# Fitting a helical minibinder to DndE

The site on DndE, a DNA sulfur modification protein from Pseudomonadota, posed a problem of mixed chemistry. Its largely helical surface set nonpolar side chains beside charged ones, so a binder had to cover the former without leaving the latter stripped of water and unpartnered. All structures and binding effects described here were computed, not measured.

Target sequence: MLPNRLHISKHATDTLKQIKGRTGVTPNILCRMALTLSLEEGHEPNPDTVDLTGQEFNLATLLGDAALVYESLLKQAHGDLTPKQAQQMLAGHIDNGVGKIKHAKNVGDLI

Starting binder, 89 residues: MSKKEELKEKLKEKVEKFKENKEEVKKKLEKLLEKIFKAMEDEEEKEVLRKAVEKQWKEFEENIDEKLRGEFSDEAITFILILSRIMKN

In silico complex, binder last:
């Protein structure tokens, strides 16, 4: 479902770098937390407005060994998606979830 | 103390707490899965998710003492943070 190469927005990229500086948690892990929070909320990204010009990730780096869990949750939330649509929805969820954690001062604030 | 050391100390604290409360942690994880399954219609997809979570739990459980002595992998950090959120709620 998801492609092997994934992009997030420039805004998410910059914000995640700042959160890493404050918490010690790397951007790929922060993306997983952001995605989880956004899906839990039931957020509905608009795929047509998502910025994909930020950081690139390999799928394995971004989602790790549990990538199937995240893909299953995306399919549950949005139905069957093309690889392009799945990329857009993923980046949109990360944008939304990054907004929820952007003020985290330490790892405890990510919980 | 550096942010990296602060993170490591917090993760160790959580792992020790999970080790002491392993059955409660597993029970809450199972309750979360059941909540997610209520929203799913495809039994094959449910089984994929169930097996993936069981694999994550087994790896966590089998390596819990080793993780307390070494660097945490990205997968371990992710799982610890998710479990911490589950246990808080």

The binder's first helix lay against target R22, V25 and V107, its second against target L68, V69 and S72, and its third along the target surface from N28 to E40. In each round, a script made replacements in the reference, meaning the best design so far.

## Round 1: L7K+Q56W

Scoring of L7K+Q56W placed its predicted binding far below that of the reference, the starting design. Binder L7 had rested on target V25 and V107, while binder Q56 only grazed target D65 and A66. The variant had no reliable docked arrangement. A charge against two valines was a plausible cause, although the bulky tryptophan may have contributed.

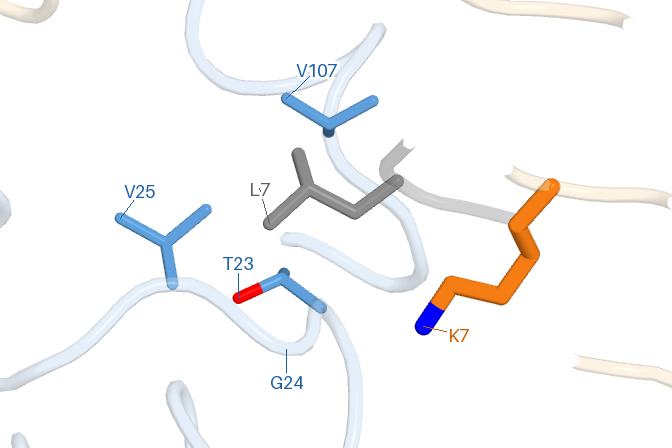
L7K overlaid on the reference pose near target V25 and V107, with the old side chain gray, the new one orange and target residues blue. Dashes in these pictures mark polar contacts in a single prediction; the description keeps to bonds found in a majority of the models.

## Round 2: L81F+R85H

With the reference as the baseline, L81F+R85H raised predicted affinity. Binder L81 had touched target M33 and I111; phenylalanine kept both and also reached target T36 and L37. At binder position 85, histidine stayed against target L37 and exchanged arginine's salt bridge to target E40 for a hydrogen bond and close packing. Fuller coverage of the nonpolar patch may have helped, but the two effects could not be separated. Both replacements entered the new reference.

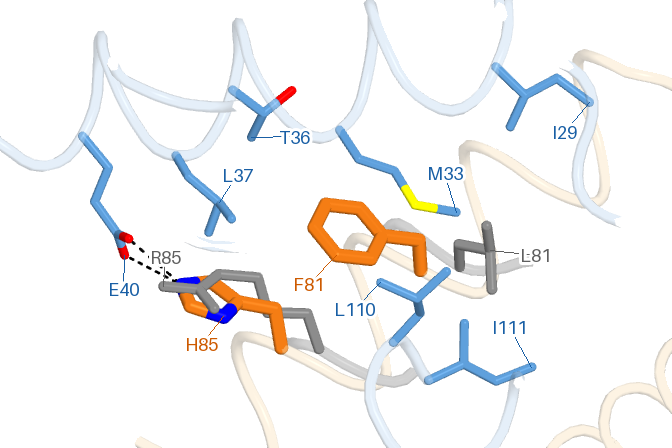
L81F+R85H beside target M33, T36, L37, E40 and I111.

## Round 3: E45F+E75F

The predicted call on E45F+E75F was much weaker binding. Binder E45 had formed a salt bridge with target K75, and binder E75 had formed one with target R32 while hydrogen-bonding to the backbone of target D65. Phenylalanine could do none of this, which probably explained why no dependable pose emerged.

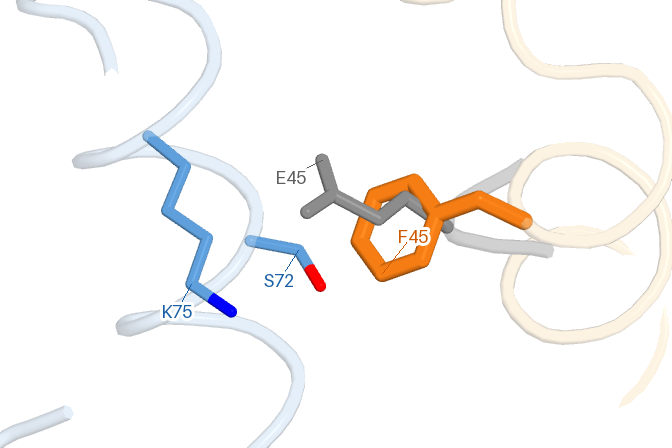
E45F overlaid on the reference pose near target S72 and K75.

## Round 4: V48P+I77V

V48P+I77V ranked far below the reference in predicted binding. Binder V48 had leaned on target L68, whereas proline made no lasting contact. Valine at binder position 77 still met target I29, as isoleucine had. Proline lacks a backbone amide hydrogen and may have distorted the second helix, though the smaller valine could also have mattered.

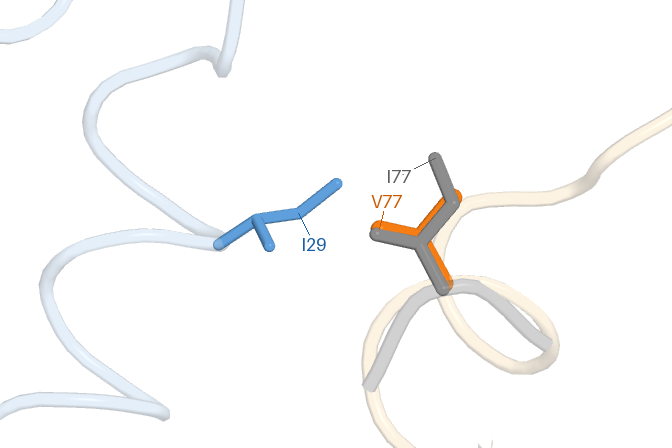
I77V beside target I29.

## Round 5: L7V+E75Y

Relative to the reference, L7V+E75Y sharply lowered predicted affinity. The complex could not be placed with confidence. Valine kept binder position 7 nonpolar but offered less reach toward target V25 and V107. Tyrosine removed the binder's charge opposite target R32, as phenylalanine had in round 3.

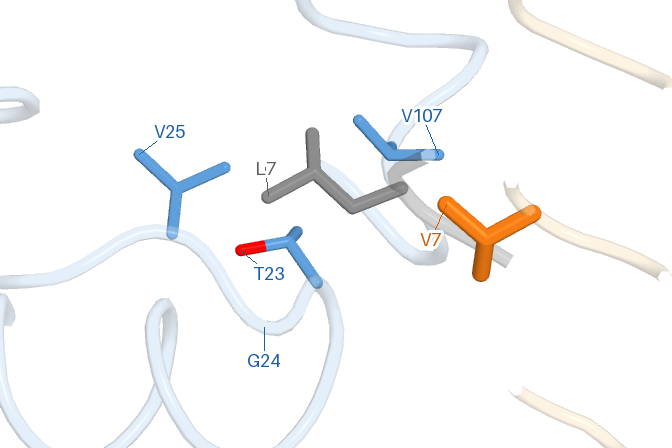
L7V overlaid on the reference pose near target V25 and V107.

## Round 6: E45M+I77S

For E45M+I77S, the prediction was a large loss of binding. No trustworthy pose was found. Methionine could not reproduce the salt bridge from binder E45 to target K75, and serine put a small hydroxyl group where binder I77 had covered target I29. Each replacement seemed mismatched to its partner.

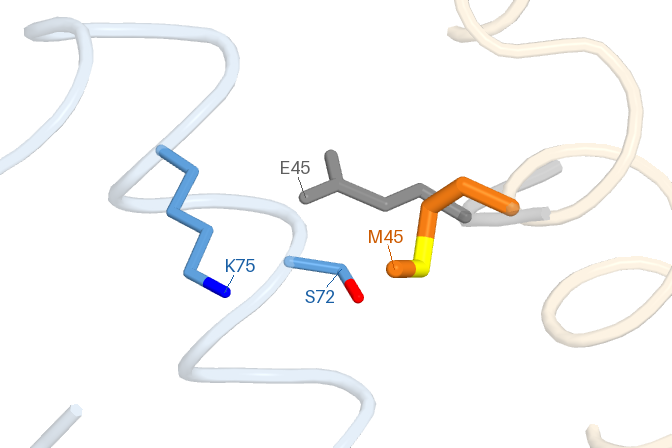
E45M overlaid on the reference pose near target S72 and K75.

## Round 7: L7E+I77G

Scoring put L7E+I77G far beneath the reference in expected affinity. The model gave no settled complex. Glutamate brought a charge to the leucine's place against target V25 and V107, while glycine removed the side chain that had met target I29. Glycine's flexibility may also have loosened the third helix.

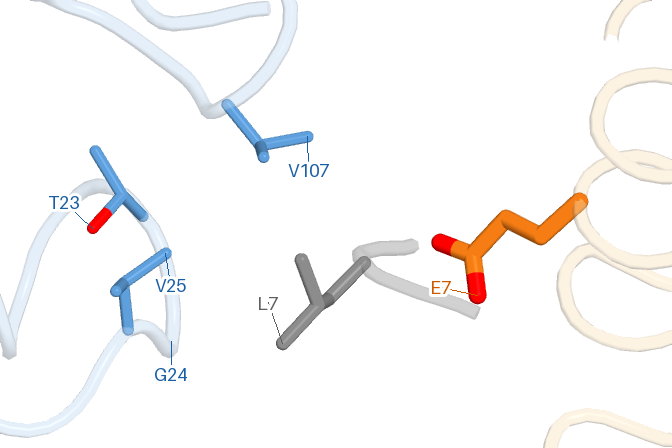
L7E overlaid on the reference pose near target V25 and V107.

## Round 8: F81Y+S84Q

Against the reference, F81Y+S84Q greatly reduced predicted affinity. Tyrosine retained the ring's contacts with target M33, T36 and L37 and hydrogen-bonded to the backbone of target L110, but lost target I111. Binder S84 had hydrogen-bonded to the backbone of that isoleucine, which glutamine only brushed. The new bond apparently did not repay the weakened hold on the target's last residue.

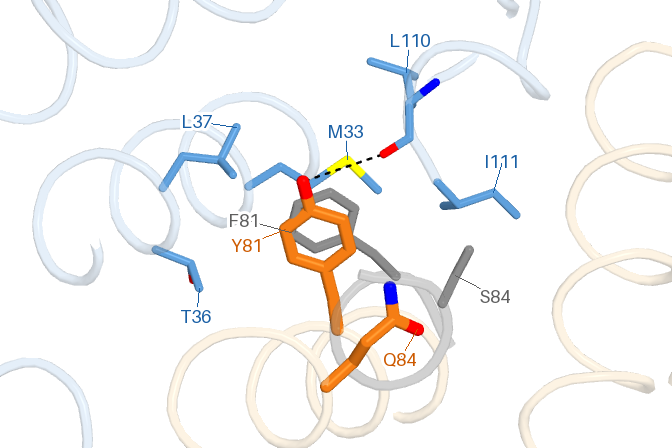
F81Y+S84Q beside target M33, T36, L37, L110 and I111.

## Round 9: E45R+F81L

The computed verdict on E45R+F81L was much poorer binding. Arginine at binder position 45 turned the salt bridge with target K75 into a meeting of positive charges. Leucine at binder position 81 touched target M33 and L110, giving up the ring's contacts with target T36, L37 and I111. Repulsion and thinner packing could both have contributed.

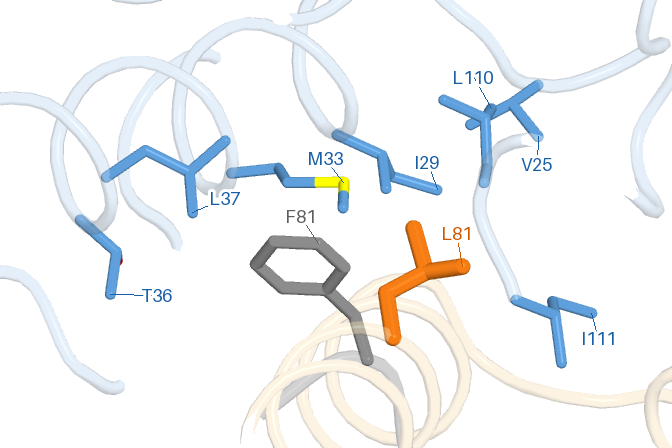
F81L beside target M33, T36, L37, L110 and I111.

## Round 10: K55A+E75D

K55A+E75D ranked above the reference in predicted binding. Neither lysine nor alanine at binder position 55 had a persistent target contact. Aspartate at binder position 75 preserved the salt bridge to target R32 and the hydrogen bond to the backbone of target D65, whose negative side chain remained close. The contacts did not explain the gain, though a shorter acid has less flexibility to lose on binding and alanine favors helices. Both replacements were carried into the new reference.

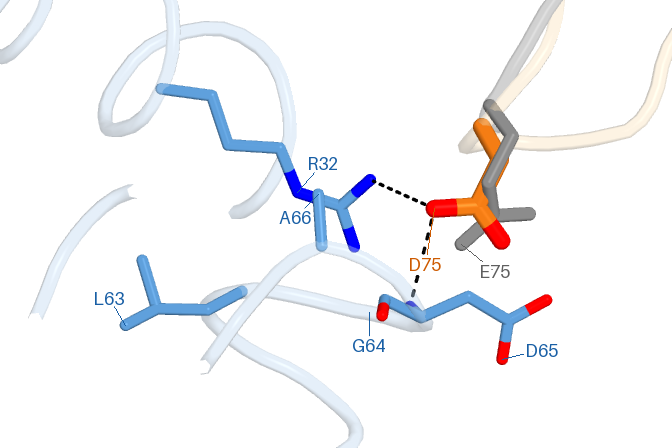
E75D beside target R32, G64 and D65.

## Round 11: L7Q+D74Q

Taking the updated reference as the baseline, L7Q+D74Q cut predicted affinity steeply. No credible pose remained. Glutamine presented a polar amide to target V25 and V107 in place of leucine. Binder D74 had hydrogen-bonded to target N28 and rested on target I29, an arrangement that a longer, neutral side chain may not have matched.

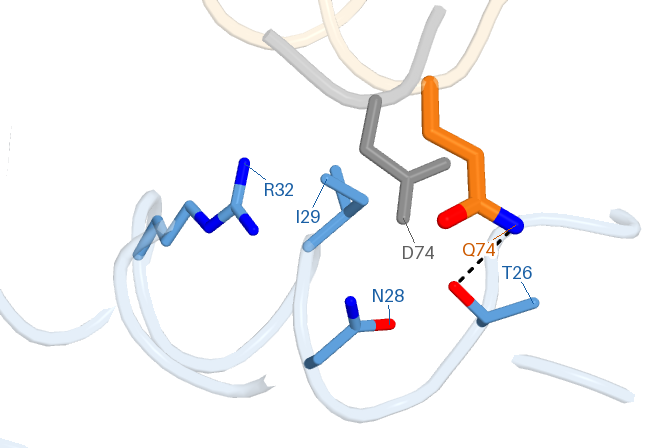
D74Q near target N28, I29 and R32.

## Round 12: L7F+A39S

The prediction for L7F+A39S was weaker binding. Phenylalanine kept the leucine's contacts with target V25 and V107 and added target I111. Binder A39 had hydrogen-bonded to target Q76 through its backbone, and serine also bonded to that residue. The contacts left the decline unexplained, although the rigid ring may have fitted less comfortably.

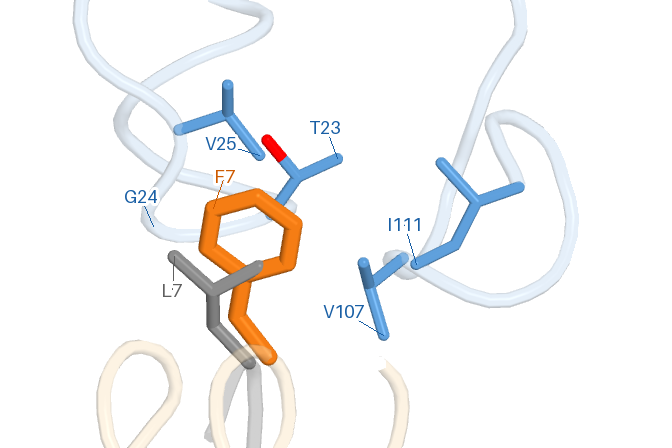
L7F beside target V25, V107 and I111.

## Round 13: L7K+S84Q

Scoring left L7K+S84Q far short of the reference in predicted binding. As in round 1, lysine faced target V25 and V107 and the pose was uncertain. Glutamine also displaced the serine that had hydrogen-bonded to the backbone of target I111. Both replacements had already appeared in unfavorable pairs, so neither could be singled out.

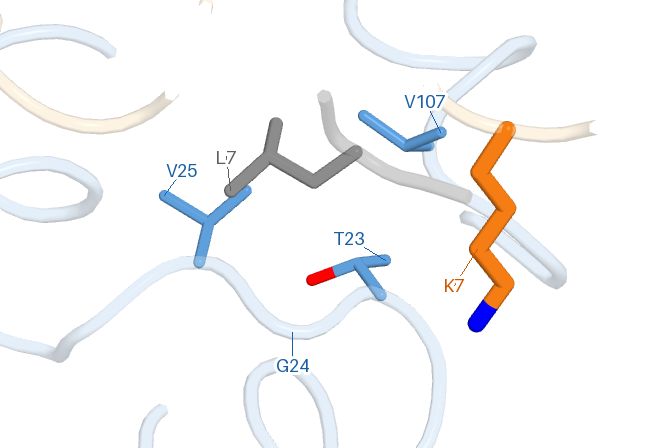
L7K overlaid on the reference pose near target V25 and V107.

## Round 14: L11A+K14D

Compared with the reference, L11A+K14D lowered expected affinity severely. The variant had no dependable placement. Binder L11 had covered target I111, and binder K14 had hydrogen-bonded to its backbone. Alanine offered little nonpolar surface and aspartate could not stand in for lysine as a donor, so the pair probably released the end of the target chain.

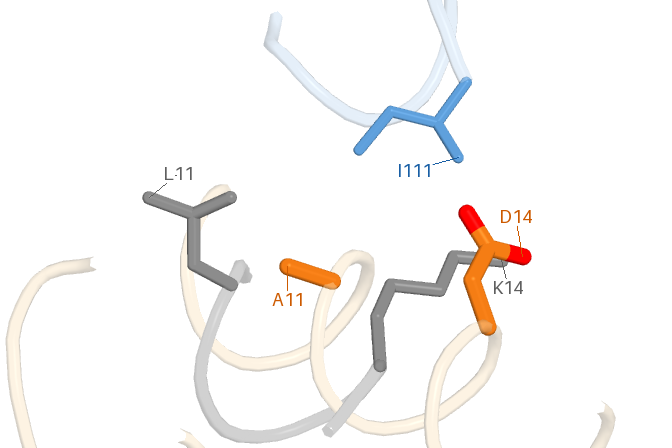
L11A+K14D near target I111.

## Round 15: L7W+A52K

The predicted call on L7W+A52K was a large drop in binding. Tryptophan still met target V25 and V107, and lysine formed a salt bridge with target D65 where alanine had merely grazed target V69. However, binder L11 and S84 lost their respective packing and hydrogen bond with target I111. The large indole may have nudged the helices out of position.

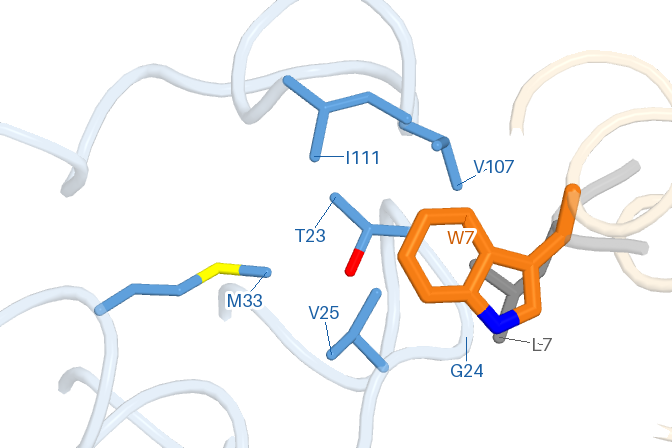
L7W beside target V25, V107 and I111.

## Round 16: K10R+L11I

K10R+L11I fell below the reference in predicted binding. Arginine retained the lysine's contacts with target V107, G108 and I111, and isoleucine still touched target I111. Elsewhere, binder F81 lost contact with that residue while binder K14 gained packing against it. These conservative replacements may have shifted the fit, but the contacts offered no firm explanation.

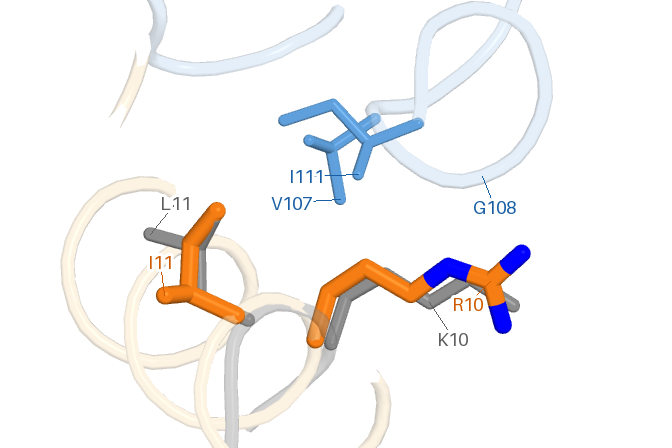
K10R+L11I beside target V107, G108 and I111.

## Round 17: K10I+D74S

From the reference baseline, K10I+D74S markedly lowered predicted affinity. Isoleucine kept target V107 but no longer reached target G108 or I111 as lysine had. Serine stayed against target I29 and bonded through its backbone to target R32, but lacked aspartate's hydrogen bond to target N28. Both shorter side chains appeared to sacrifice useful reach.

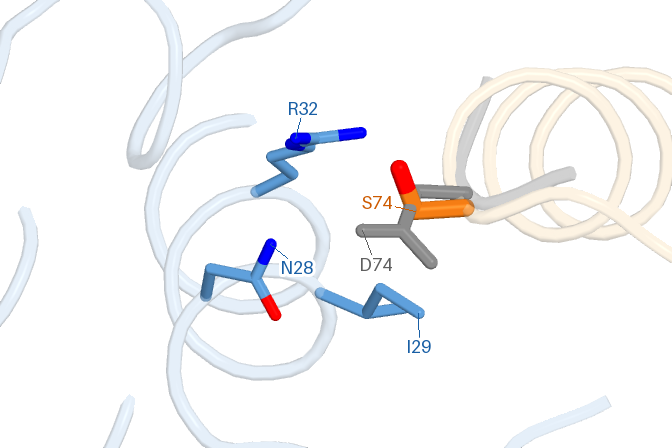
D74S beside target N28, I29 and R32.

## Round 18: E6Y+E41S

For E6Y+E41S, the prediction was essentially unchanged binding. Tyrosine settled against target N106 and V107, where glutamate had scarcely met the valine. Serine, in a binder loop, gave up a marginal contact with target Q76. Either these peripheral changes mattered little or their effects cancelled, and the reference was retained.

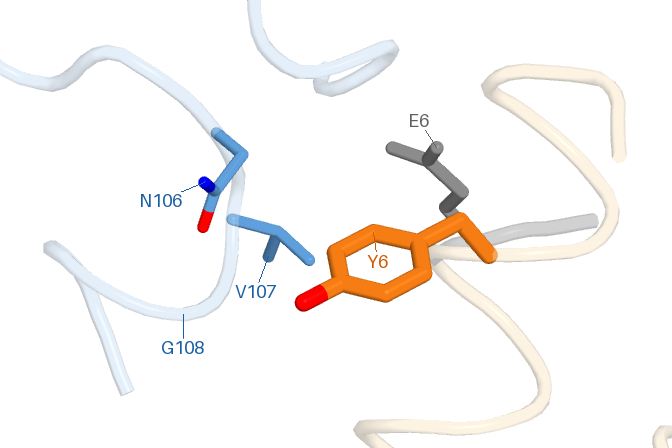
E6Y beside target N106, V107 and G108.

## Round 19: L49F+H85F

Scoring placed L49F+H85F far under the reference in predicted binding. Phenylalanine at binder position 49 kept target V69 and added target L73. At binder position 85, the ring lay against target L37 and E40 but could not supply histidine's hydrogen bond to the glutamate. Binder F81 also lost target T36. Covering an acid without a donor may have outweighed the extra packing.

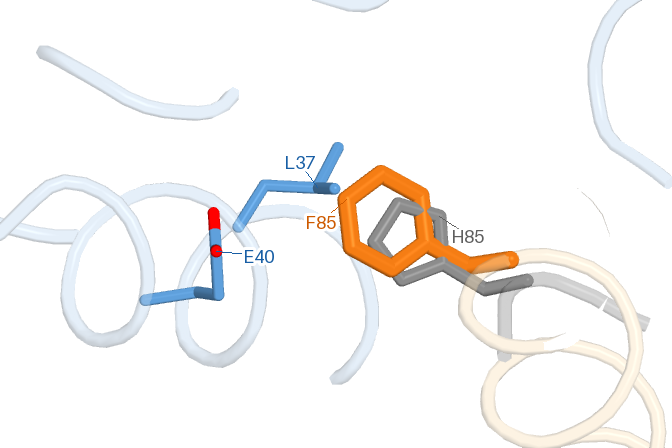
H85F beside target L37 and E40.

## The resulting design

The best design came from round 10 and carried K55A+E75D+L81F+R85H. Its predicted binding was far better than that of the starting binder, and its interface was modelled with confidence.

Final binder: MSKKEELKEKLKEKVEKFKENKEEVKKKLEKLLEKIFKAMEDEEEKEVLRKAVEAQWKEFEENIDEKLRGEFSDDAITFIFILSHIMKN

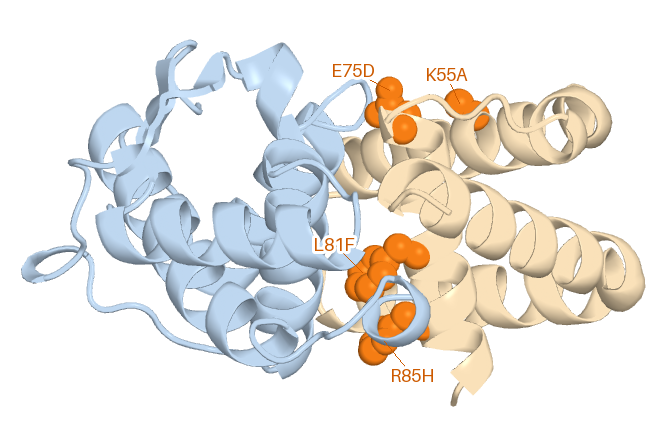
The whole final complex, with the target pale blue, the binder pale orange and the side chains that differ from the start shown as orange spheres.

## What the predictions favored at this site

Because replacements always came in pairs, preferences at single positions remained inferences. On the nonpolar surface, the predictions favored binder L7 against target V25 and V107, binder I77 against target I29, and binder F81 across target M33, T36, L37 and I111. Shape seemed to matter alongside hydrophobicity, since smaller, larger and polar substitutes for binder L7 all appeared in poorer designs. Target I111 was best enclosed by packing from binder K10 and L11, with hydrogen bonds to its backbone from binder K14 and S84.

The polar residues were best met by complementary partners: binder E45 for target K75, a short acid at binder position 75 for target R32, binder D74 for target N28, and a hydrogen-bonding histidine at binder position 85 for target E40. The predictions argued against nonpolar or like-charged side chains in place of those partners, charges facing the target's valines, and proline or glycine within the contacting helices. Added contacts brought no predicted gain in designs that gave up these pairings or loosened the enclosure of target I111.